The surface covered by the binder was a patch of β-strands and adjoining loops on FabZ, the 3-hydroxyacyl-[acyl-carrier-protein] dehydratase from Planctomycetota. Valines, serines and threonine lay there among charged side chains, most of them basic. The binder was a 113-residue nanobody (VHH), whose three recognition loops are called CDR1, CDR2 and CDR3.

Target sequence: MSLEAIHAAIPHRAPMLLVDEIVSQEEDSIVCGKTFHAEEYFFQGHYPDQPIVPGVILCEATVQSGAILLSSKMKQQTGVPVLTRMADVKFKNMVRPGDSIEMSVKIDDIVSSAFYLTGVARVNGKVAARLSFTCTVAEAG

Starting nanobody: EVQLVESGGGVVQPGGSLRLSCVASRIIPRSFLMAWYRQTPGNQRDWLATILDGGYTEYADSVKGRFTVSRDNAKNTVYLQMNSLRPEDTALYYCRDDVRDYWGQGTLVTVSS

The two are predicted to dock like this:
Amino acid sequence: MSLEAIHAAIPHRAPMLLVDEIVSQEEDSIVCGKTFHAEEYFFQGHYPDQPIVPGVILCEATVQSGAILLSSKMKQQTGVPVLTRMADVKFKNMVRPGDSIEMSVKIDDIVSSAFYLTGVARVNGKVAARLSFTCTVAEAG
Amino acid sequence: EVQLVESGGGVVQPGGSLRLSCVASRIIPRSFLMAWYRQTPGNQRDWLATILDGGYTEYADSVKGRFTVSRDNAKNTVYLQMNSLRPEDTALYYCRDDVRDYWGQGTLVTVSS
Repeated sequence: MSLEAIHAAIPHRAPMLLVDEIVSQEEDSIVCGKTFHAEEYFFQGHYPDQPIVPGVILCEATVQSGAILLSSKMKQQTGVPVLTRMADVKFKNMVRPGDSIEMSVKIDDIVSSAFYLTGVARVNGKVAARLSFTCTVAEAG
Repeated sequence: EVQLVESGGGVVQPGGSLRLSCVASRIIPRSFLMAWYRQTPGNQRDWLATILDGGYTEYADSVKGRFTVSRDNAKNTVYLQMNSLRPEDTALYYCRDDVRDYWGQGTLVTVSS
């Protein structure tokens, strides 16, 4: 899936965009990919002598993958999906420059305008981060 | 705690096939993301394959083309079909619920003549 499809699905852009490709998409789930390069801005400070992708960046990449999935659910709606909650966040394996992750996200439930999601980011098949999160549709105007 | 139970391990000759099963306890909701791992003595567990509840699959290069993961969501069961087995496939095989971080106890596969 091209970068054009990602740009059409979510408003995130460099340097905040953390999704390189859509690997697979189904009705209620998505798999996205991201490769981390040594030049990424967060490696400048995290950590200068031992670069490691910050856990919060793994969470953001996973949430963005969820946002892409939600864009297909919202094609008939107006508004902007807003992250309102992250919960049960666990970090298992470190991700370093040169590593690629795959983010798998599923919609667990939809209650009114709130989407409840589970996401897992994996590095070489092993869990790097796992979280639950909630997105709510907010009217843009 | 979730209980995952692997079965189907055994002794097989090189080139043979085995089918492993992983059954989740009936009280556990179906997991979005399940995976197979294996472990040889003195080594870490190696990831082999991942399957999502919708059917998306992913394989480690070492087993791609020889192993196939599948699932029967109605039976809350995940399978690993292992073909063209080699002596280096000898290991303890584990299934894992990658969402809930639960491991099975493992089933032993031995590939020898």

All structures, and all verdicts on whether binding rose, fell or held, were computed rather than measured. Each variant was built on and compared with the baseline, the best design up to that point. Substitutions were always in the nanobody, and numbering is sequential along each chain rather than by an antibody scheme.

The first variant carried Phe32→Ile in CDR1, where the phenyl ring lay against target Ser104, Val105 and Lys106. It was far inferior by the score, and the baseline was kept. No reliable binding pose was found. A short, β-branched side chain probably could not cover this stretch of strand as a flat ring did.

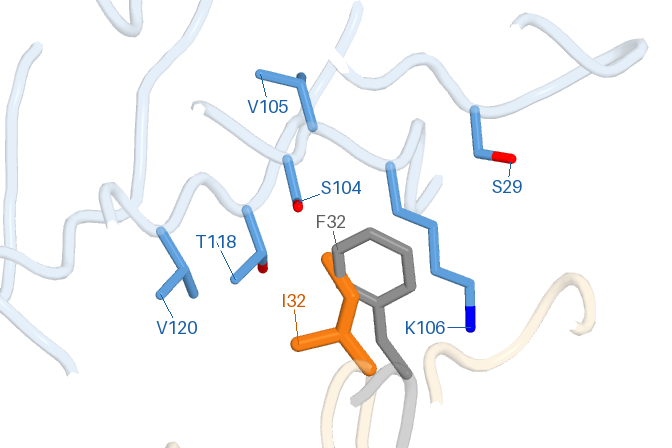
Phe32→Ile near target Ser104, Val105 and Lys106, with the old side chain gray, the new one orange and target residues blue. Here and below, any dashes link polar atoms that lie close in one sampled model; the description keeps to bonds found in a majority of the models.

Two CDR2 substitutions, Asp53→Trp and Glu58→Tyr, were then combined. Asp53 had rested against target Lys106 and formed a salt bridge with it, while Glu58 paired with target Arg122 but sat near the like-charged Glu102. By the score, the pair was far inferior and was dropped. The complex could not be modelled with confidence. Trading two salt bridges for bulky rings may have been costly, though neither substitution was tested alone.

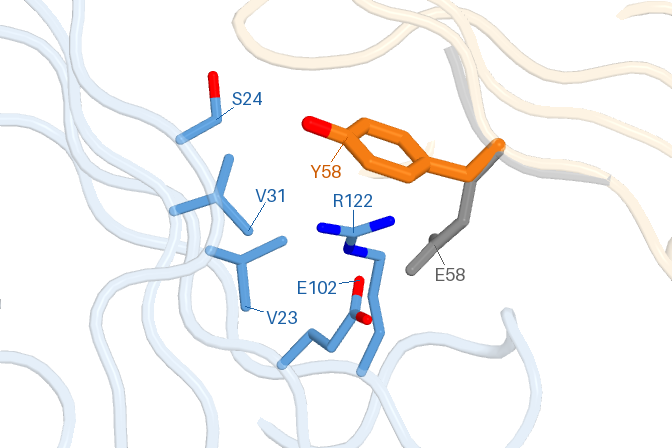
Glu58→Tyr overlaid on the baseline pose, with target Glu102 and Arg122.

Tyr56→Ser and Glu58→Asp shortened two CDR2 side chains. Tyr56 had covered target Val23, Ser24 and Val31, and Glu58 had reached target Arg122. This variant proved far inferior by the score, leaving the baseline in place. Its pose was uncertain. Serine would be expected to leave the two valines uncovered, and aspartate kept the negative charge with less reach, so either could have contributed.

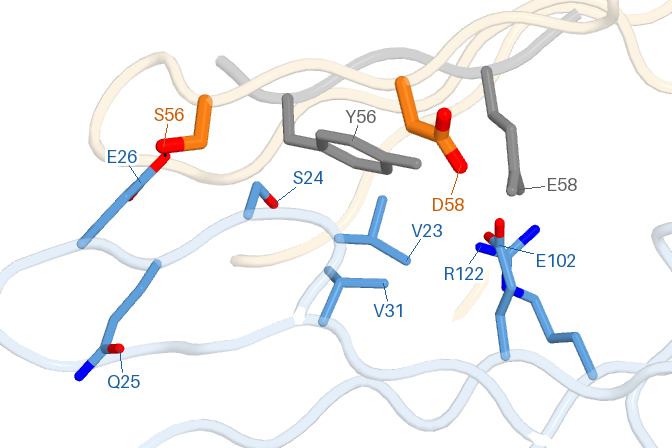
Tyr56→Ser and Glu58→Asp with target Val23, Ser24, Val31, Glu102 and Arg122.

Ile28→Thr altered a CDR1 residue that had no persistent contact with the target. The result was about equivalent by the score and was not adopted. Thr28 also stayed clear of the target, which probably explained the tolerance. Nanobody Val99 gained contact with target Thr118, without evident benefit.

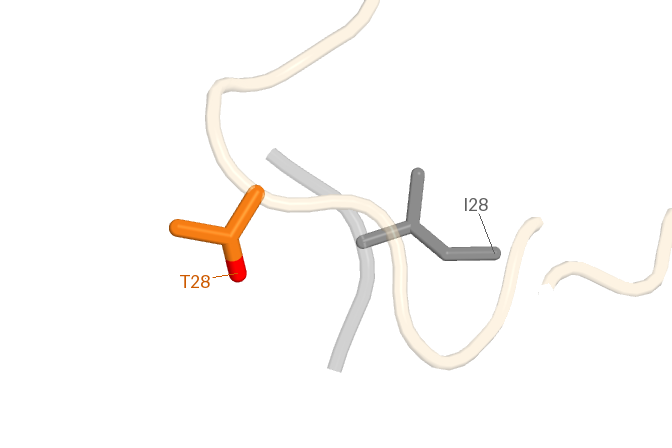
Ile28→Thr, with no target residue near enough to be drawn.

Phe32→Tyr added a hydroxyl to the ring that sat on target Ser104, Val105 and Lys106. The score placed this variant far below the baseline, and Phe32 stayed. With no dependable pose, the cause remained open. A polar group at the ring tip may have lacked room or a hydrogen-bond partner, and aromatic character alone was evidently insufficient.

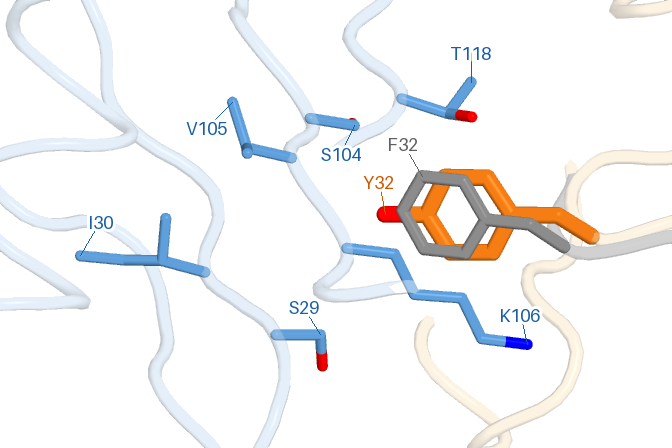
Phe32→Tyr with target Ser104, Val105, Lys106 and Thr118.

Phe32→Leu was paired with Asp101→Gly in CDR3, replacing both the ring on target residues 104–106 and an acid that formed a salt bridge with target Lys92. The combination was far inferior by the score and was set aside. No convincing pose emerged. Leucine offered less flat surface and glycine no charge, but the two effects could not be separated.

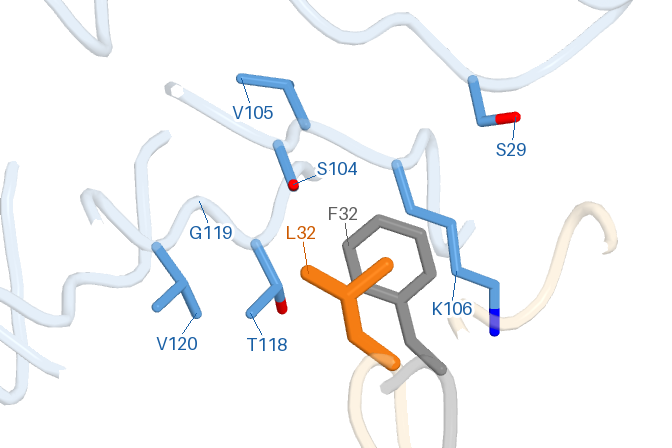
Phe32→Leu with target Ser104, Val105, Lys106, Thr118 and Val120.

Phe32→Lys put a flexible, charged chain in place of the ring contacting target Ser104, Val105 and Lys106. Judged by the score, it was far inferior, so the baseline stood. The nanobody could not be placed reliably. The substitution presumably sacrificed packing while bringing a positive charge close to target Lys106.

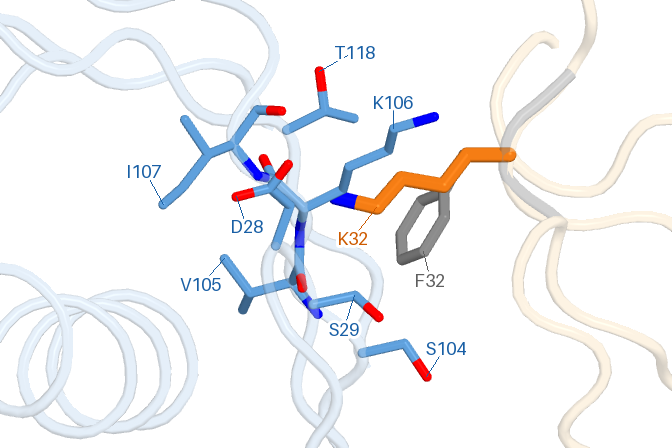
Phe32→Lys overlaid on the baseline pose, with target Ser104, Val105 and Lys106.

Phe32→Ile was next combined with Gly54→Ile in CDR2 and Val99→Leu in CDR3. Besides the Phe32 contact with target residues 104–106, these positions had supplied a glancing contact from Gly54 to target Glu26 and a backbone hydrogen bond from Val99 to target Arg130. The variant was far inferior by the score and was discarded. Its pose was unresolved. Since Phe32→Ile alone had done as poorly, little could be inferred about the other two.

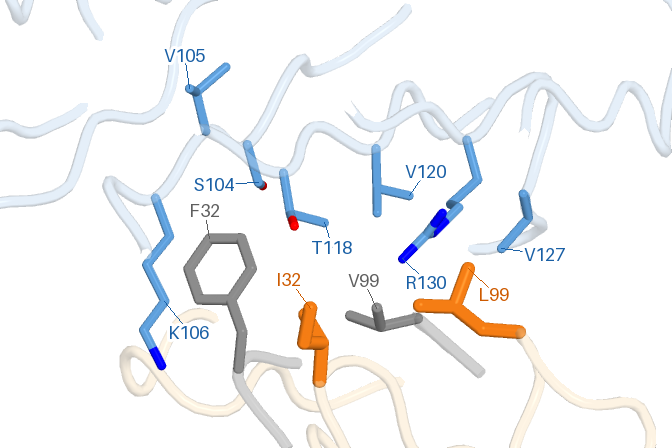
Phe32→Ile and Val99→Leu with target Ser104, Val105, Lys106, Val127 and Arg130.

Another variant joined Tyr56→Glu with Arg96→Ile and Asp98→Phe in CDR3. Tyr56 had lain over target Val23, Ser24 and Val31, Arg96 near the like-charged target Lys92, and Asp98 against target Val127. These substitutions were far inferior by the score, and none was kept. No trustworthy pose was obtained. Any relief of repulsion at position 96 may have been outweighed by placing a carboxylate over the valines or a large ring in CDR3.

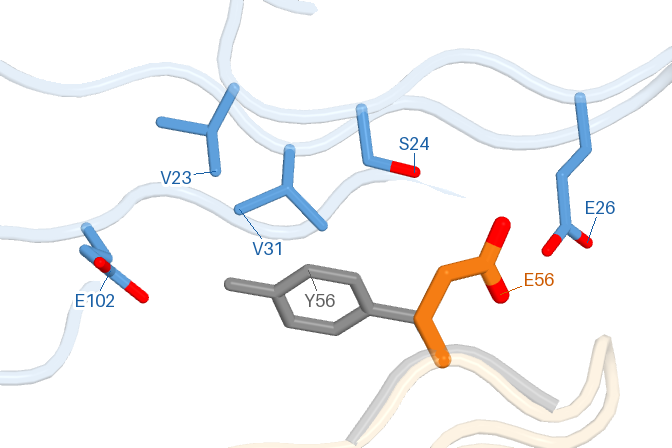
Tyr56→Glu overlaid on the baseline pose, with target Val23, Ser24, Val31 and Glu102.

Ser31→Leu and Phe32→Trp changed neighboring CDR1 residues. Ser31 had made no lasting target contact, whereas Phe32 covered target Ser104, Val105 and Lys106. This variant was superior by the score and became the baseline. Trp32 preserved all three contacts and extended to target Thr118, while Leu31 remained off the interface and nanobody Asp53 no longer packed against target Lys106. The broader indole ring plausibly fitted the strand surface better, although a contribution from Leu31 could not be excluded.

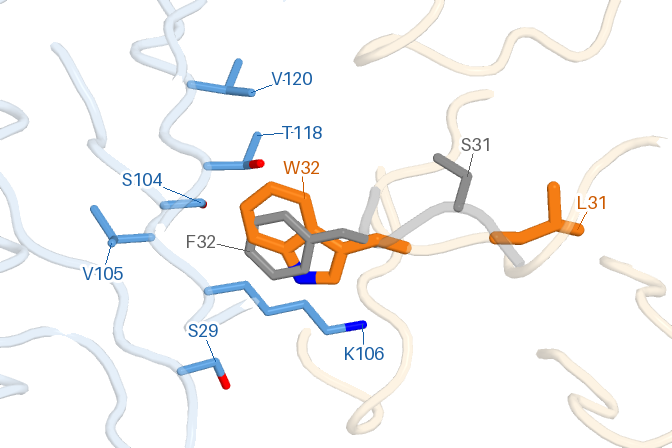
Phe32→Trp and Ser31→Leu with target Ser104, Val105, Lys106 and Thr118.

Glu58→Arg reversed the charge of the residue that paired with target Arg122 and lay close to target Glu102. By the score, the reversal was superior, and it was carried forward. Arg58 packed against Glu102 and formed a salt bridge with it, and nanobody Thr50 came into contact with target Arg122. Turning a repulsion into an attraction apparently more than repaid the loss of the original ion pair.

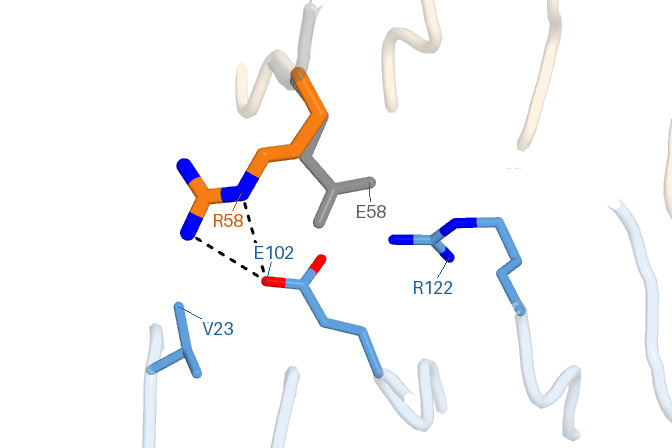
Glu58→Arg with target Val23, Glu102 and Arg122.

Ile28→Thr was retested on this baseline, in which Ile28 still had no steady target contact. The two designs were essentially level by the score, and Ile28 was retained. Threonine found no partner on the target either, consistent with a position outside the interface.

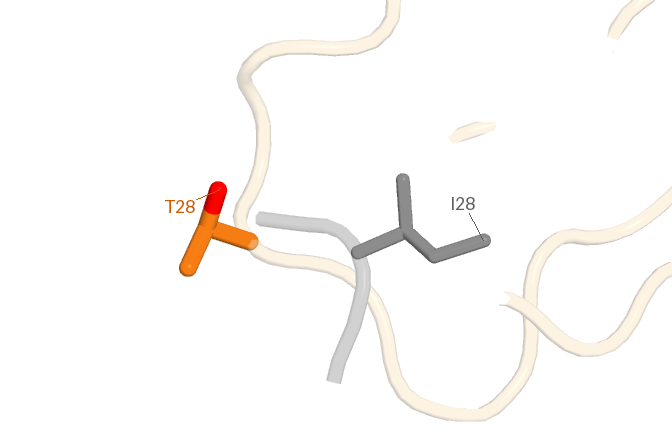
Ile28→Thr with the earlier nanobody overlaid on the new pose and no target residue in range.

Leu52→Trp, Gly54→Ile and Tyr56→Phe were introduced together in CDR2. Leu52 had only brushed target Val31 and Ser104, and Gly54 target Glu26. Tyr56 covered target Val23, Ser24 and Val31 and by now also hydrogen-bonded to target Glu102. The triple variant was far inferior by the score and was not pursued. It gave no well-defined pose. Phenylalanine lacked the hydroxyl for that bond, and the two enlarged residues may have crowded the loop.

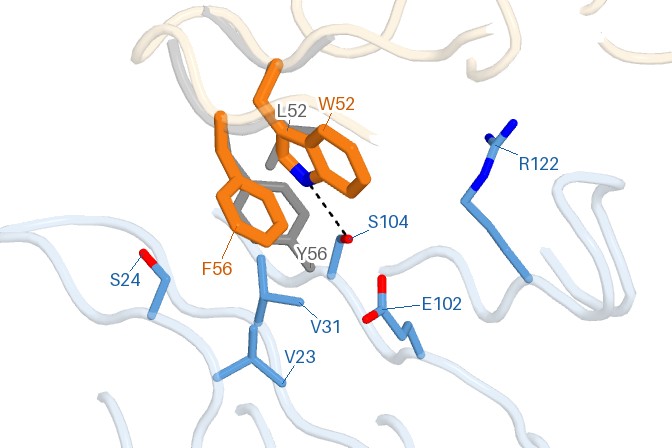
Tyr56→Phe and Leu52→Trp with target Val23, Ser24, Val31, Glu102 and Ser104.

Trp32→Arg, Leu33→Phe and Leu52→Val spanned CDR1 and CDR2. Trp32 had rested on target residues 104–106 and Thr118, Leu33 on target Val120 and Arg122, and Leu52 lightly on target Val31 and Ser104. The score rated this set far inferior, and the baseline was unchanged. No credible pose was predicted. Arginine beside target Lys106 recalled the earlier lysine substitution, but the other two changes may have shared responsibility.

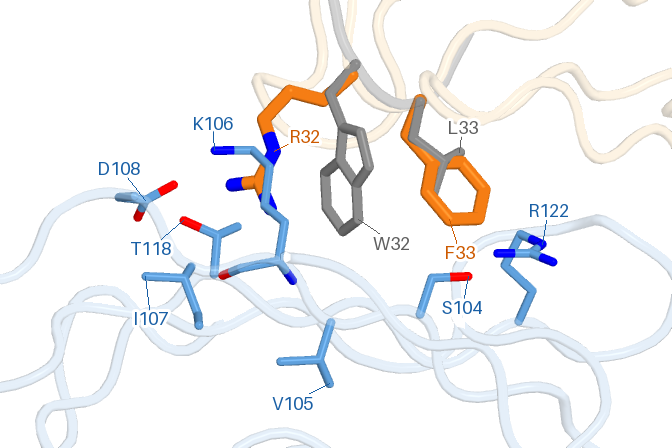
Trp32→Arg and Leu33→Phe overlaid on the baseline pose, with target Ser104, Lys106, Thr118 and Arg122.

Leu52→Asn and Tyr56→Asp placed small polar residues in CDR2. Leu52 had grazed target Val31 and Ser104, and Tyr56 had both covered target Val23, Ser24 and Val31 and bonded to Glu102. The variant was far inferior by the score and was rejected. Asn52 made no steady contact and Asp56 only skimmed target Ser24, although nanobody Asp53 regained a salt bridge with target Lys106. Losing the tyrosine's packing and hydrogen bond was the likeliest cause, possibly compounded by an acid near target Glu102.

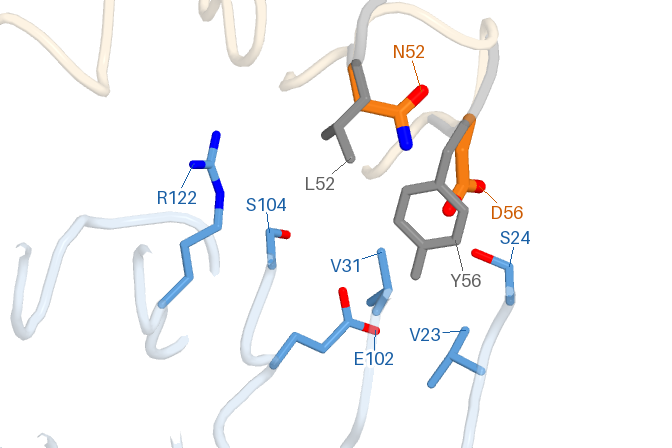
Tyr56→Asp and Leu52→Asn with target Val23, Ser24, Val31, Glu102 and Ser104.

Gly54→Thr was combined with Arg96→Gly and Asp101→Gly. Gly54 had marginal contact with target Glu26, while Arg96 and Asp101 both lay near target Lys92, the former with like charge and the latter in a salt bridge. Inferior by the score, this variant did not replace the baseline. Thr54 packed against target Glu26 and Trp32 reached target Val120, but Tyr56 lost target Ser24 and neither glycine held a contact. The missing salt bridge and a more flexible CDR3 may have outweighed the added packing.

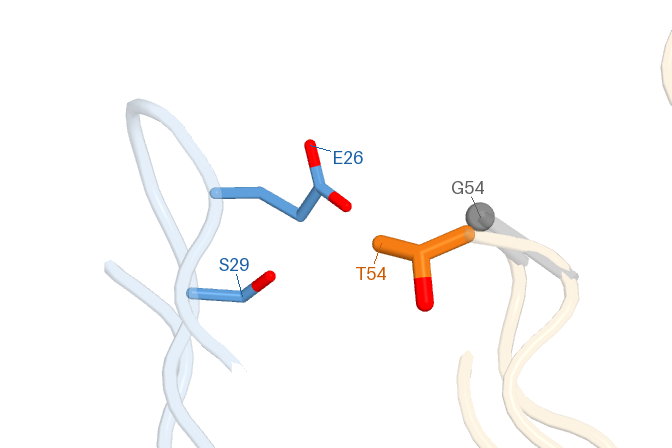
Gly54→Thr with target Glu26 and Ser29.

Ile28→Thr, Pro29→Glu and Leu33→Gln were made together in CDR1. Ile28 and Pro29 had no stable target contacts, and Leu33 lay against target Val120 and Arg122. This variant was superior by the score and became the baseline. Gln33 kept both contacts and added hydrogen bonds to target Ser104 and Arg122, while Thr28 and Glu29 stayed off the interface. Nanobody Val99 gained target Thr118, and Thr50 lost target Arg122. Glutamine probably suited this partly polar site by combining packing with hydrogen bonding. Ile28→Thr had twice been neutral, but the effect of Pro29→Glu was not isolated.

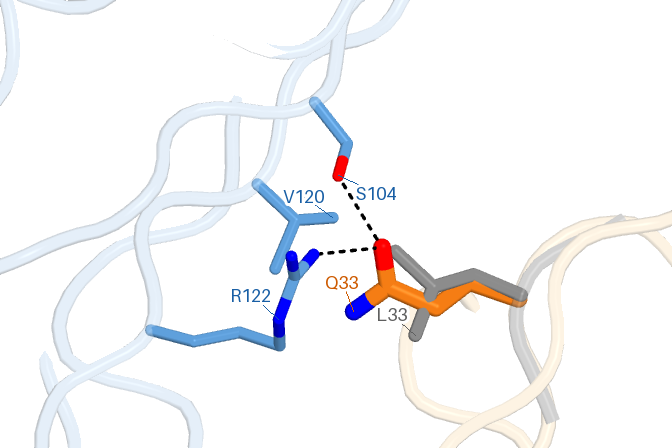
Leu33→Gln with target Ser104, Val120 and Arg122.

That variant was the best overall, far superior to the starting nanobody by the score and with a confidently predicted interface. It carried Ile28→Thr, Pro29→Glu, Ser31→Leu, Phe32→Trp, Leu33→Gln and Glu58→Arg.

Final nanobody: EVQLVESGGGVVQPGGSLRLSCVASRITERLWQMAWYRQTPGNQRDWLATILDGGYTRYADSVKGRFTVSRDNAKNTVYLQMNSLRPEDTALYYCRDDVRDYWGQGTLVTVSS

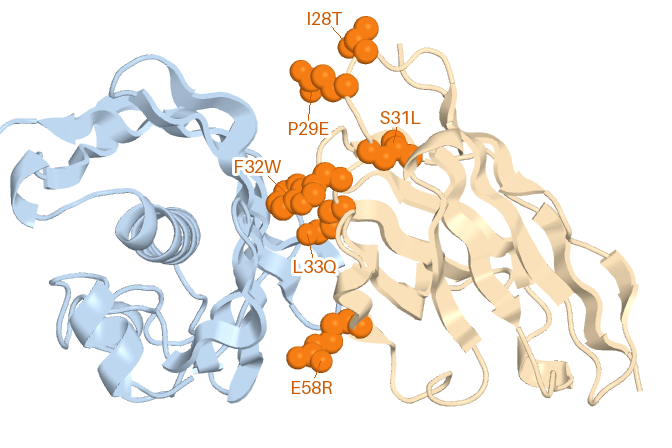
The final complex, with the target pale blue, the nanobody pale orange and side chains that differ from the start as orange spheres.

Taken together, the predictions favored two aromatic anchors supported by matched polar contacts. Nanobody position 32 called for a broad ring over target residues 104–106, with tryptophan in the best design also reaching Thr118. Position 56 favored tyrosine, covering target Val23, Ser24 and Val31 and bonding to Glu102, although it was only ever replaced alongside other residues. Arginine at 58 complemented target Glu102, and glutamine at 33 appeared to suit target Ser104, Val120 and Arg122.

Around these, the best model retained CDR3 Asp101 paired with target Lys90 and Lys92, Asp98 against target Val127, and the backbone hydrogen bond from Val99 to target Arg130. Framework Tyr37 and Trp47, never varied, met the target's 124–126 segment. The predictions disfavored aliphatic, basic or tyrosine side chains at 32, and combinations that removed Tyr56, added large side chains to CDR2 or replaced charged CDR3 residues with glycine.